# Reading a nanobody interface on a ricin B lectin domain protein

The target is a ricin B lectin domain-containing protein from Streptomycetaceae, and the sequence used here may be one domain of it.

Target sequence: MAQLESGLYTIQSGDARIGRARHEALDLSPKAVFANTDDQEAVWLVEAYPNNHYRLYAKGAPTAVEDLQPAGPLVSLLLDQGDAPEWELIPVDGVPDTYRIKSPQGSSWTVLEPGRQSRIEVIPVLEGSTAFTFARIGR

Starting nanobody: QVQLQESGGGLVQAGGSLRLSCAASGNTRIIHVMGWYRQAPGKEREFVAAIFRSGRPAYADSVKGRFTISRDNAKNTVYLQMNSLKPEDTAVYYCASNLYTYWGQGTQVTVSS

Predicted structure:
């Protein structure tokens, strides 16, 4: 299995750039994570853990399912106190640096409306969940 | 609000070592990641290293094996140990938190041949 190193990345699904929005409320509430974000400079920090597990950080804040539910929209937690999960990255056979992303509860990062800016949904999917390509920055 | 203060820069011969420090103060509970960027004259600012709350590091390929990032949670301070320095490492080094949300003022590192 391919393993991502900890580092700075972009994330895409097809041509859709993944990330937090360019402009957000200035408070510390959880922030939405989008497919086709309007932030063309969106970047991610990846923290590698054993067994193909990772914490994924958008604009420096770790990601989780909203309200820490088993399924729901993906957010960044600006006030995380250790509750953000380690995501399992499952390689897509034959496609480099491309993964399906699964929560500890078995839900998957999913792009339901790939042609527009839309929130990433973390929902139960048995097969055909969305694939995400990670590209390392700062060689 | 978070304030970052760098120290430890200076002049050193190639092959030498320096240790940079970055002390964080203010609302440190919102800091998940601290790290270092650098900018050489005429070049864009580039990522050097980051350290997560877990203590796990991330490095740019150009510094792997020569630089070590670490943290002292009691002092809210992050360190960059720079060994085997090369003239190409000459730059202003900036401490940053949460990727690039908060910045220090920078500290000059000059590596002479």
């Amino acid at each position: 299995m391919a393993q991502l190193e900890s580092g700075l990345y972009t994330i895409q699904s097809g041509d859709a750039r993944i990330g937090r929005a360019r402009h957000e409320a200035l408070d510390l509430s959880p922030k939405a994570v989008f497919a086709n974000t309007d932030d063309q400079e969106a970047v991610w920090l990846v923290e590698a853990y054993p067994n193909n597990h990772y914490r994924l950080y958008a604009k420096g804040a770790p990601t989780a399912v909203e309200d820490l539910q088993p399924a729901g929209p993906l957010v960044s937690l600006l006030l995380d106190q250790g509750d953000a999960p380690e995501w399992e990255l499952i390689p897509v056979d034959g496609v480099p640096d491309t993964y399906r992303i699964k929560s500890p509860q078995g839900s998957s990062w999913t792009v339901l409306e790939p042609g527009r800016q839309s929130r990433i949904e973390v929902i139960p999917v048995l097969e055909g969940s969305t694939a995400f390509t990670f590209a390392r920055i700062g060689r | 609000q978070v304030q970052l203060q760098e120290s430890g820069g200076g002049l050193v011969q190639a092959g030498g070592s320096l240790r940079l420090s970055c002390a964080a103060s203010g609302n440190t509970r919102i800091i998940h990641v601290m790290g270092w960027y650098r900018q050489a004259p005429g070049k864009e600012r580039e990522f050097v290293a980051a350290i997560f709350r877990s203590g796990r590091p991330a490095y740019a390929d150009s510094v792997k094996g020569r630089f070590t990032i670490s943290r002292d949670n009691a002092k809210n301070t992050v360190y960059l140990q720079m060994n085997s320095l090369k003239p190409e490492d000459t730059a202003v080094y900036y401490c940053a938190s949460n990727l690039y949300t908060y910045w220090g003022q920078g500290t000059q590192v000059t590596v002479s041949s």

The site lies on target strands and neighboring loops. It combines the nonpolar or aromatic Leu8, Val43, Leu45 and Tyr57 with charged residues such as Glu47, Lys59 and Asp80.

Numbering is sequential along each chain and follows no antibody scheme. Every swap is made in the template, meaning the best nanobody so far. All structures and binding outcomes are computational estimates, and none has been measured.

## 1. What comes of swapping valine 33 to aspartate and phenylalanine 52 to glutamine?

Predicted binding is much weaker, and the template stays. Val33 in CDR1 and Phe52 in CDR2 both rest against target Leu45 and Tyr57, with Phe52 also meeting target Glu47. The new design has no reliable pose. A charge and a polar amide probably suit this largely nonpolar patch poorly, though their effects cannot be separated.

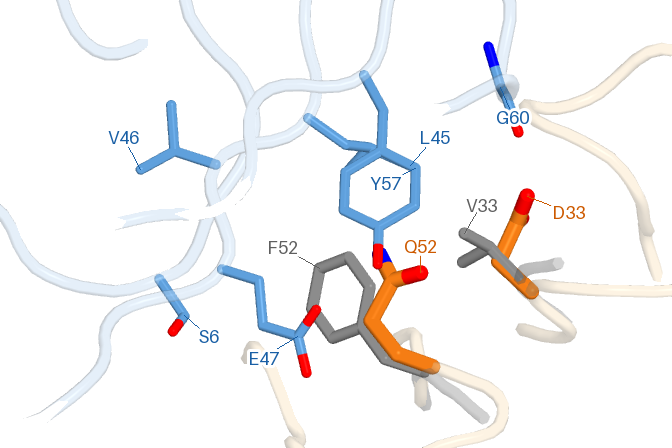
Valine 33 to aspartate and phenylalanine 52 to glutamine are overlaid on the template pose, with old side chains gray, new ones orange, and target residues including Leu45 and Tyr57 blue. Dashes in these pictures mark polar contacts in a single prediction; the discussion ignores those that don't recur across predictions.

## 2. How does histidine 32 to threonine fare with phenylalanine 52 to aspartate?

The pair is computed to be highly unfavorable and is dropped. In the template, His32 of CDR1 nestles among target Tyr57, Ala61, Pro62 and Asp80 and hydrogen-bonds to the target's Leu78 backbone. No dependable complex emerges. Threonine may be too short to fill that role, while aspartate would bring negative charge near target Glu47.

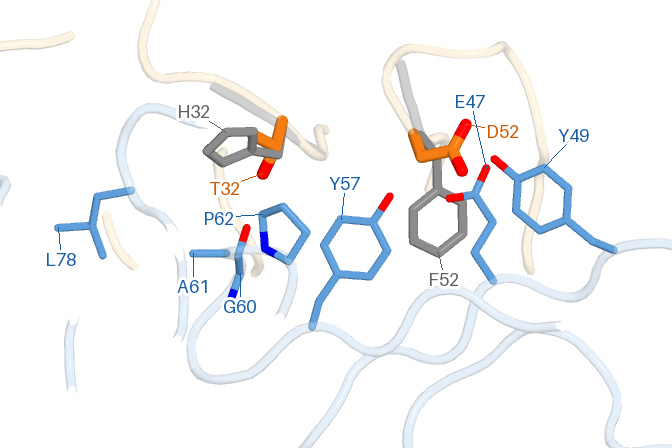
Histidine 32 to threonine and phenylalanine 52 to aspartate are laid onto the template pose near target Glu47, Tyr57 and Leu78.

## 3. What follows from arginine 29 to glycine and arginine 53 to tyrosine?

Predicted binding falls sharply, so neither swap is kept. Arg29 in CDR1 only grazes target Leu79 and Gln81, whereas Arg53 in CDR2 hydrogen-bonds to the backbone of target Asp80. The design cannot be placed with confidence. Losing that bond is one plausible cause, and a loop loosened by glycine is another.

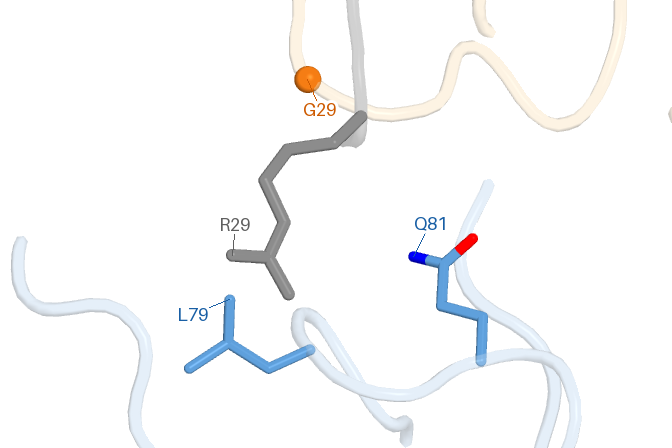
Arginine 29 to glycine is shown beside target Leu79 and Gln81.

## 4. What happens with arginine 53 to leucine and leucine 99 to histidine?

Predicted binding is reduced, and the template stands. Leu53 loses the hydrogen bond to target Asp80 and finds no lasting partner. In CDR3, Leu99 lies against target Leu8, Val43 and Leu45; His99 keeps the first two but trades Leu45 for Lys59. The missing bond, a poorer nonpolar fit, or both may be responsible.

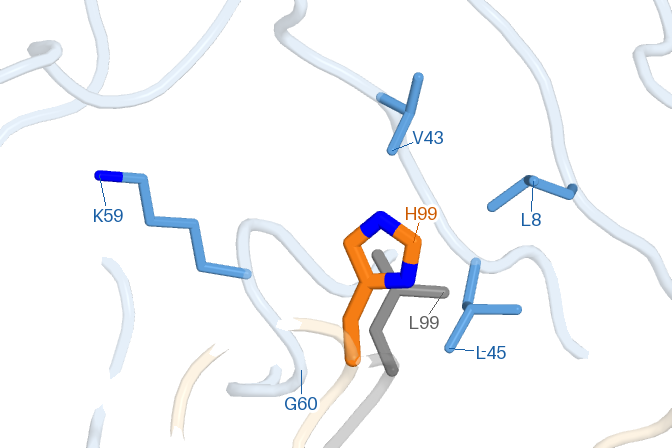
Leucine 99 to histidine appears among target Leu8, Val43, Leu45 and Lys59.

## 5. What is the effect of valine 33 to alanine with leucine 99 to glycine?

Predicted binding is far weaker, and the design is set aside. The template's Val33 and Leu99 share target Leu45 and between them also cover target Leu8, Val43 and Tyr57. Trimming both probably leaves this surface poorly filled, although there is no trustworthy pose to confirm it.

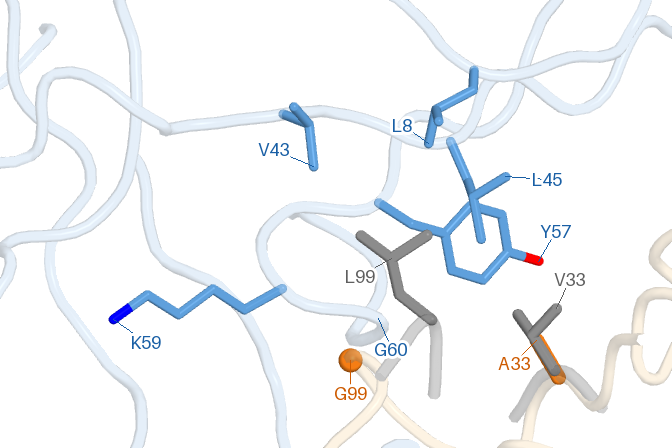
Valine 33 to alanine and leucine 99 to glycine are overlaid on the template pose by target Leu8, Val43, Leu45 and Tyr57.

## 6. Where do valine 33 to isoleucine and asparagine 98 to serine lead?

They greatly reduce predicted binding and are discarded. Val33 sits against target Leu45 and Tyr57, and Asn98 in CDR3 against target Gly60. After the swaps, the nanobody's placement is uncertain. Isoleucine is still nonpolar, so its extra carbon may crowd a snug space, but serine could also contribute.

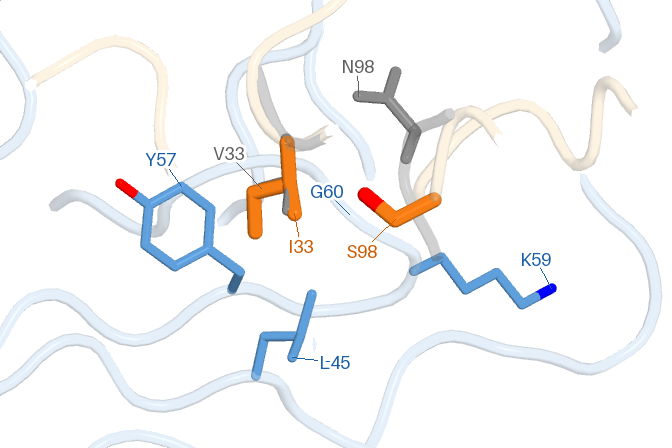
Valine 33 to isoleucine and asparagine 98 to serine are laid onto the template pose near target Leu45, Tyr57 and Gly60.

## 7. What does arginine 53 to tyrosine do alongside asparagine 98 to lysine?

This design is computed to be much less favorable, leaving the template in place. It replaces the arginine that bonds to the target's Asp80 backbone and the asparagine that meets target Gly60, and no convincing pose results. Tyrosine may fail to reproduce the bond, and lysine may be repelled by target Lys59.

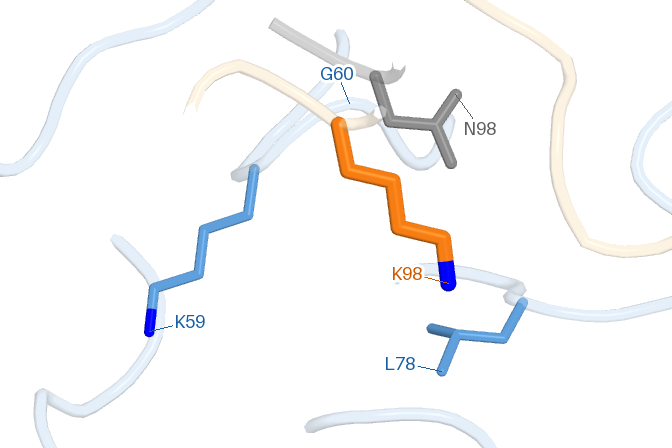
Asparagine 98 to lysine is drawn with target Lys59, Gly60 and Leu78.

## 8. How do phenylalanine 52 to serine and serine 54 to asparagine compare with the template?

Predicted binding is much weaker, so both are dropped. In the template's CDR2, Phe52 spans target Leu45, Glu47 and Tyr57, while Ser54 hydrogen-bonds to that same glutamate. The new contacts cannot be modelled reliably. Serine presumably covers far less than the ring, and asparagine may misplace the hydrogen-bond donor.

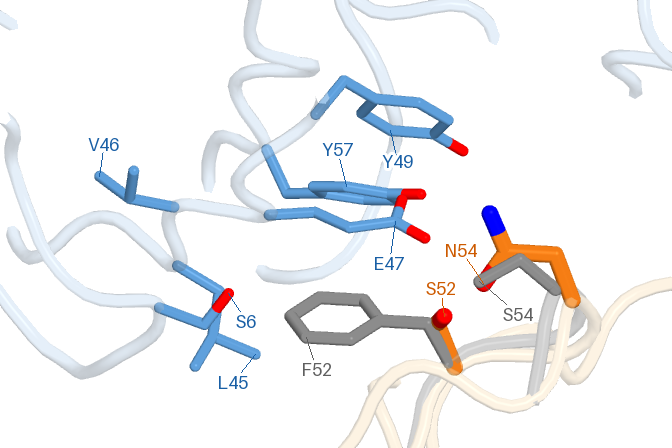
Phenylalanine 52 to serine and serine 54 to asparagine are overlaid on the template pose beside target Leu45, Glu47 and Tyr57.

## 9. What results from isoleucine 30 to glutamate and arginine 56 to alanine?

Predicted binding drops steeply, and the template is retained. Glu30 in CDR1 still meets target Leu28, as isoleucine does. Arg56 in CDR2 lies along target Glu47 and Tyr49, but Ala56 only brushes the glutamate. The nanobody's Tyr100 gains contact with target Lys59. The cost may come from placing a charge against leucine, from thinner CDR2 contact, or from both.

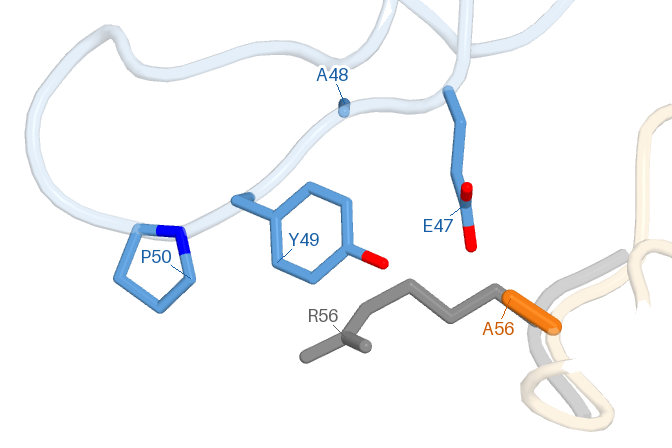
Arginine 56 to alanine is shown near target Glu47 and Tyr49.

## 10. What about arginine 29 to isoleucine with histidine 32 to asparagine?

The combination is computed to be strongly unfavorable and is not kept. Arg29 has only glancing contact with the target, while His32 fits against target Tyr57, Ala61, Pro62 and Asp80 and bonds to the Leu78 backbone. The design lacks a credible pose. Asparagine can form hydrogen bonds, but it may be unable to replace the ring's shape and reach.

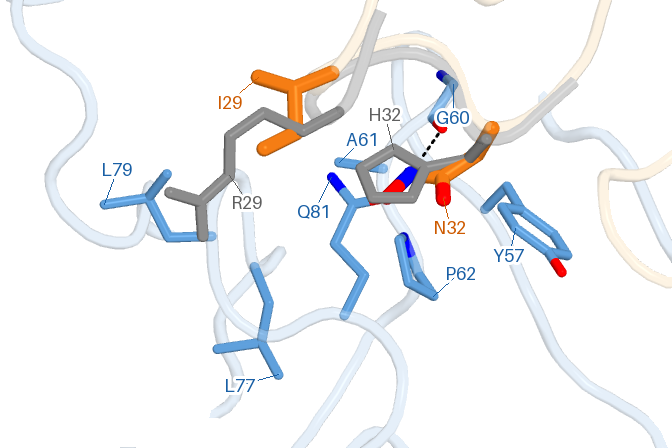
Arginine 29 to isoleucine and histidine 32 to asparagine appear with target Tyr57, Pro62 and Leu79.

## 11. What comes of phenylalanine 52 to tryptophan and serine 54 to glycine?

Predicted binding is greatly reduced, and the template stays. Glycine removes the hydroxyl that bonds to target Glu47, while tryptophan enlarges the ring facing target Leu45 and Tyr57. With no reliable complex to inspect, crowding and the lost bond both remain possible explanations.

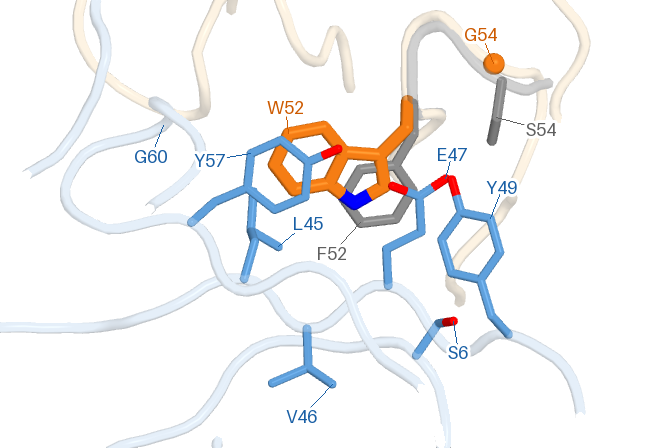
Phenylalanine 52 to tryptophan and serine 54 to glycine are laid onto the template pose by target Leu45, Glu47 and Tyr57.

## 12. How does arginine 29 to tryptophan fare with serine 54 to arginine?

Far weaker predicted binding rules out this pair. The template's Arg29 skims target Leu79 and Gln81, and Ser54 bonds to target Glu47. The new arrangement is uncertain. Arginine could in principle pair with glutamate, but it may be too long for a spot that serine already reaches from, and the bulky tryptophan may also interfere.

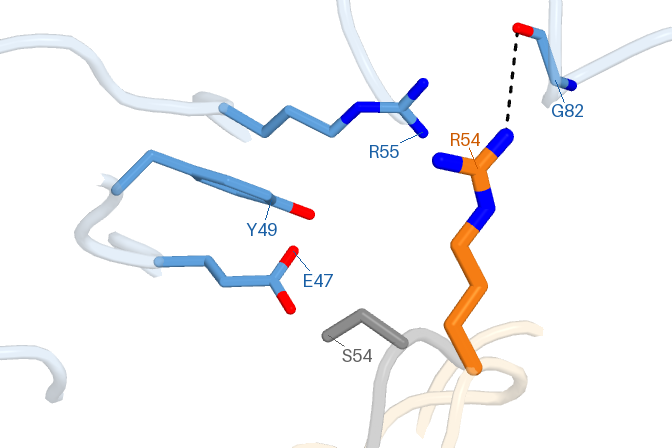
Serine 54 to arginine is drawn near target Glu47, Tyr49 and Arg55.

## 13. What happens with asparagine 98 to glycine and threonine 101 to glutamate?

Predicted binding is improved, and both CDR3 swaps enter the template. Where Asn98 rests on target Gly60, Gly98 only brushes target Lys59 and Gly60. Glu101 touches that lysine lightly, as threonine does. Meanwhile, the nanobody's Val33 shifts from target Tyr57 to Gly60.

These contacts do not readily explain the gain. Glycine may let the loop settle more comfortably, or glutamate may be attracted to the lysine's positive charge.

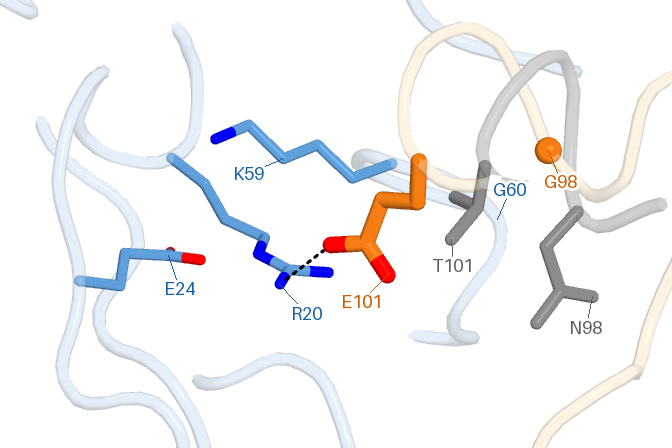
Asparagine 98 to glycine and threonine 101 to glutamate appear with target Arg20, Glu24, Lys59 and Gly60.

## 14. What is the effect of arginine 29 to leucine and valine 33 to threonine?

Predicted binding is much weaker than for the new template, which is kept. There, Arg29 grazes target Leu78 and Val33 sits on target Leu45 and Gly60. The swaps yield no dependable pose. Threonine is close to valine in shape, so its hydroxyl may be unwelcome beside target Leu45, though the loss of Arg29 could matter too.

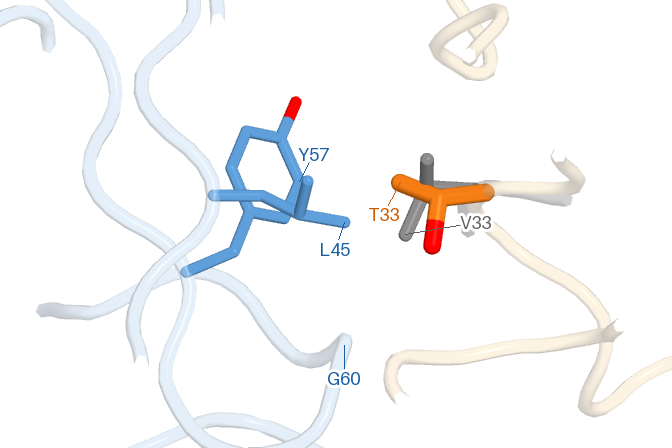
Valine 33 to threonine is shown among target Leu45, Tyr57 and Gly60.

## 15. Where do histidine 32 to tyrosine and arginine 56 to tyrosine lead?

They are computed to be very unfavorable, and neither goes forward. His32 occupies the niche by target Tyr57 and Pro62, and Arg56 lies against target Glu47 and Tyr49. The design cannot be positioned reliably. Tyr32 may be too large to preserve the bond to the target's Leu78 backbone, while the part played by Tyr56 is unknown.

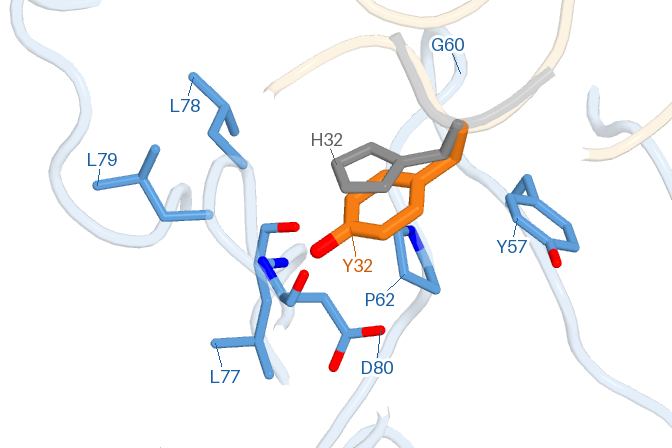
Histidine 32 to tyrosine is overlaid on the template pose near target Tyr57, Pro62, Leu78 and Asp80.

## 16. What follows from serine 54 to glutamine and tyrosine 59 to asparagine?

Predicted binding is sharply reduced, so the template holds. Ser54 bonds to target Glu47, and Tyr59, also in CDR2, bonds through its backbone to target Arg136. No trustworthy pose remains. Glutamine may overshoot the glutamate. Asparagine retains the backbone atoms, so any effect on the second bond would probably be indirect.

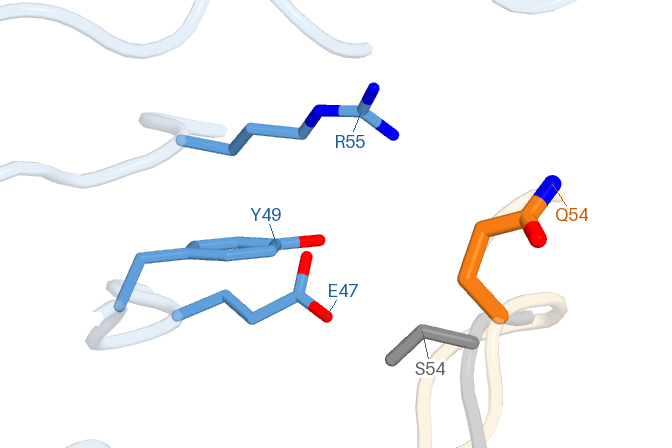
Serine 54 to glutamine is laid onto the template pose beside target Glu47, Tyr49 and Arg55.

## 17. What does arginine 56 to asparagine do alongside tyrosine 100 to glycine?

Predicted binding is stronger, and this design becomes the template. Asn56 gives up arginine's contact with target Tyr49 but stays against target Glu47 and adds a hydrogen bond to it. In CDR3, Tyr100 touches target Glu41 and Val43 and bonds to the Glu41 backbone, whereas Gly100 has no stable partner. The nanobody's Val33 returns from target Gly60 to Tyr57.

The new bond may outweigh the lost contacts, or a more flexible CDR3 may seat its neighbors better. Neither swap can be credited alone.

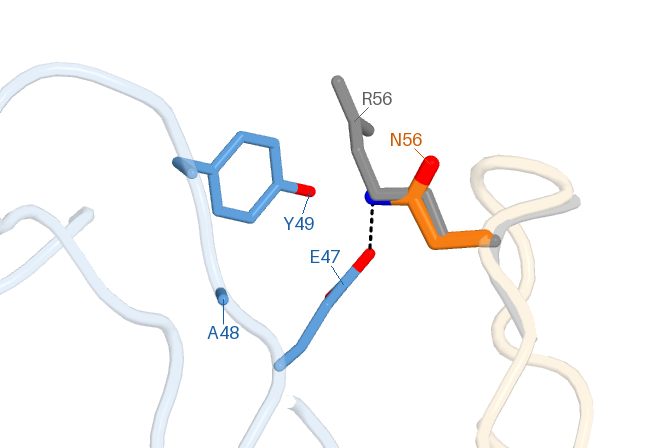
Arginine 56 to asparagine is drawn with target Glu47, Ala48 and Tyr49.

## 18. What results from arginine 29 to tyrosine and phenylalanine 52 to tryptophan?

Predicted binding is far weaker, and both swaps are discarded. In this template, Arg29 leans on target Leu79, and Phe52 fits against target Leu45, Val46, Glu47 and Tyr57. The new pose is uncertain. Both designs carrying Trp52 fare badly, which suggests that its ring is too large, although each includes another swap.

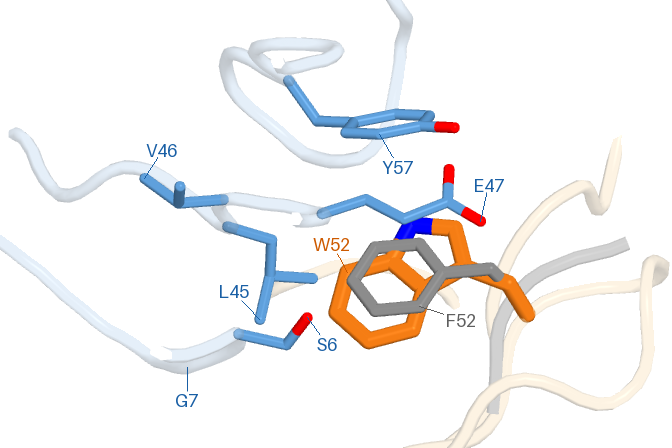
Phenylalanine 52 to tryptophan appears among target Leu45, Val46, Glu47 and Tyr57.

## The resulting nanobody and what the predictions favor

Design 17 is the best overall, with much stronger predicted binding than the starting nanobody and a confidently modelled interface. It carries arginine 56 to asparagine, asparagine 98 to glycine, tyrosine 100 to glycine and threonine 101 to glutamate.

Final nanobody: QVQLQESGGGLVQAGGSLRLSCAASGNTRIIHVMGWYRQAPGKEREFVAAIFRSGNPAYADSVKGRFTISRDNAKNTVYLQMNSLKPEDTAVYYCASGLGEYWGQGTQVTVSS

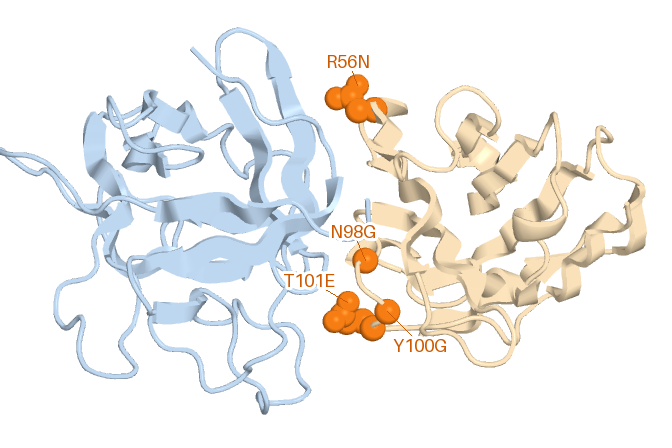
The whole final complex shows the target in pale blue and the nanobody in pale orange, with side chains that differ from the start as orange spheres.

The predictions favor a closely fitted nonpolar center, with the nanobody's Val33, Phe52 and Leu99 gathered around target Leu45. Beside it, His32 and Arg53 hydrogen-bond to the target backbone at Leu78 and Asp80, and the short polar Ser54 and Asn56 both bond to target Glu47. Framework residues also take part, though none is varied: Phe47 meets target Leu8, while Asp61 and Lys64 form salt bridges with target Arg136 and Glu5.

In CDR3, the favored combination places glycines on either side of Leu99 and a glutamate at 101, which ends up against target Lys59.

Because every design pairs two swaps, preferences at single positions remain inferences. Within that limit, the predictions argue against polar or resized side chains at nanobody positions 33 and 52, longer ones at 54, and replacing His32, Arg53 or Leu99. Even the lightly engaged Arg29 is best kept, since every design that changes it has much weaker predicted binding.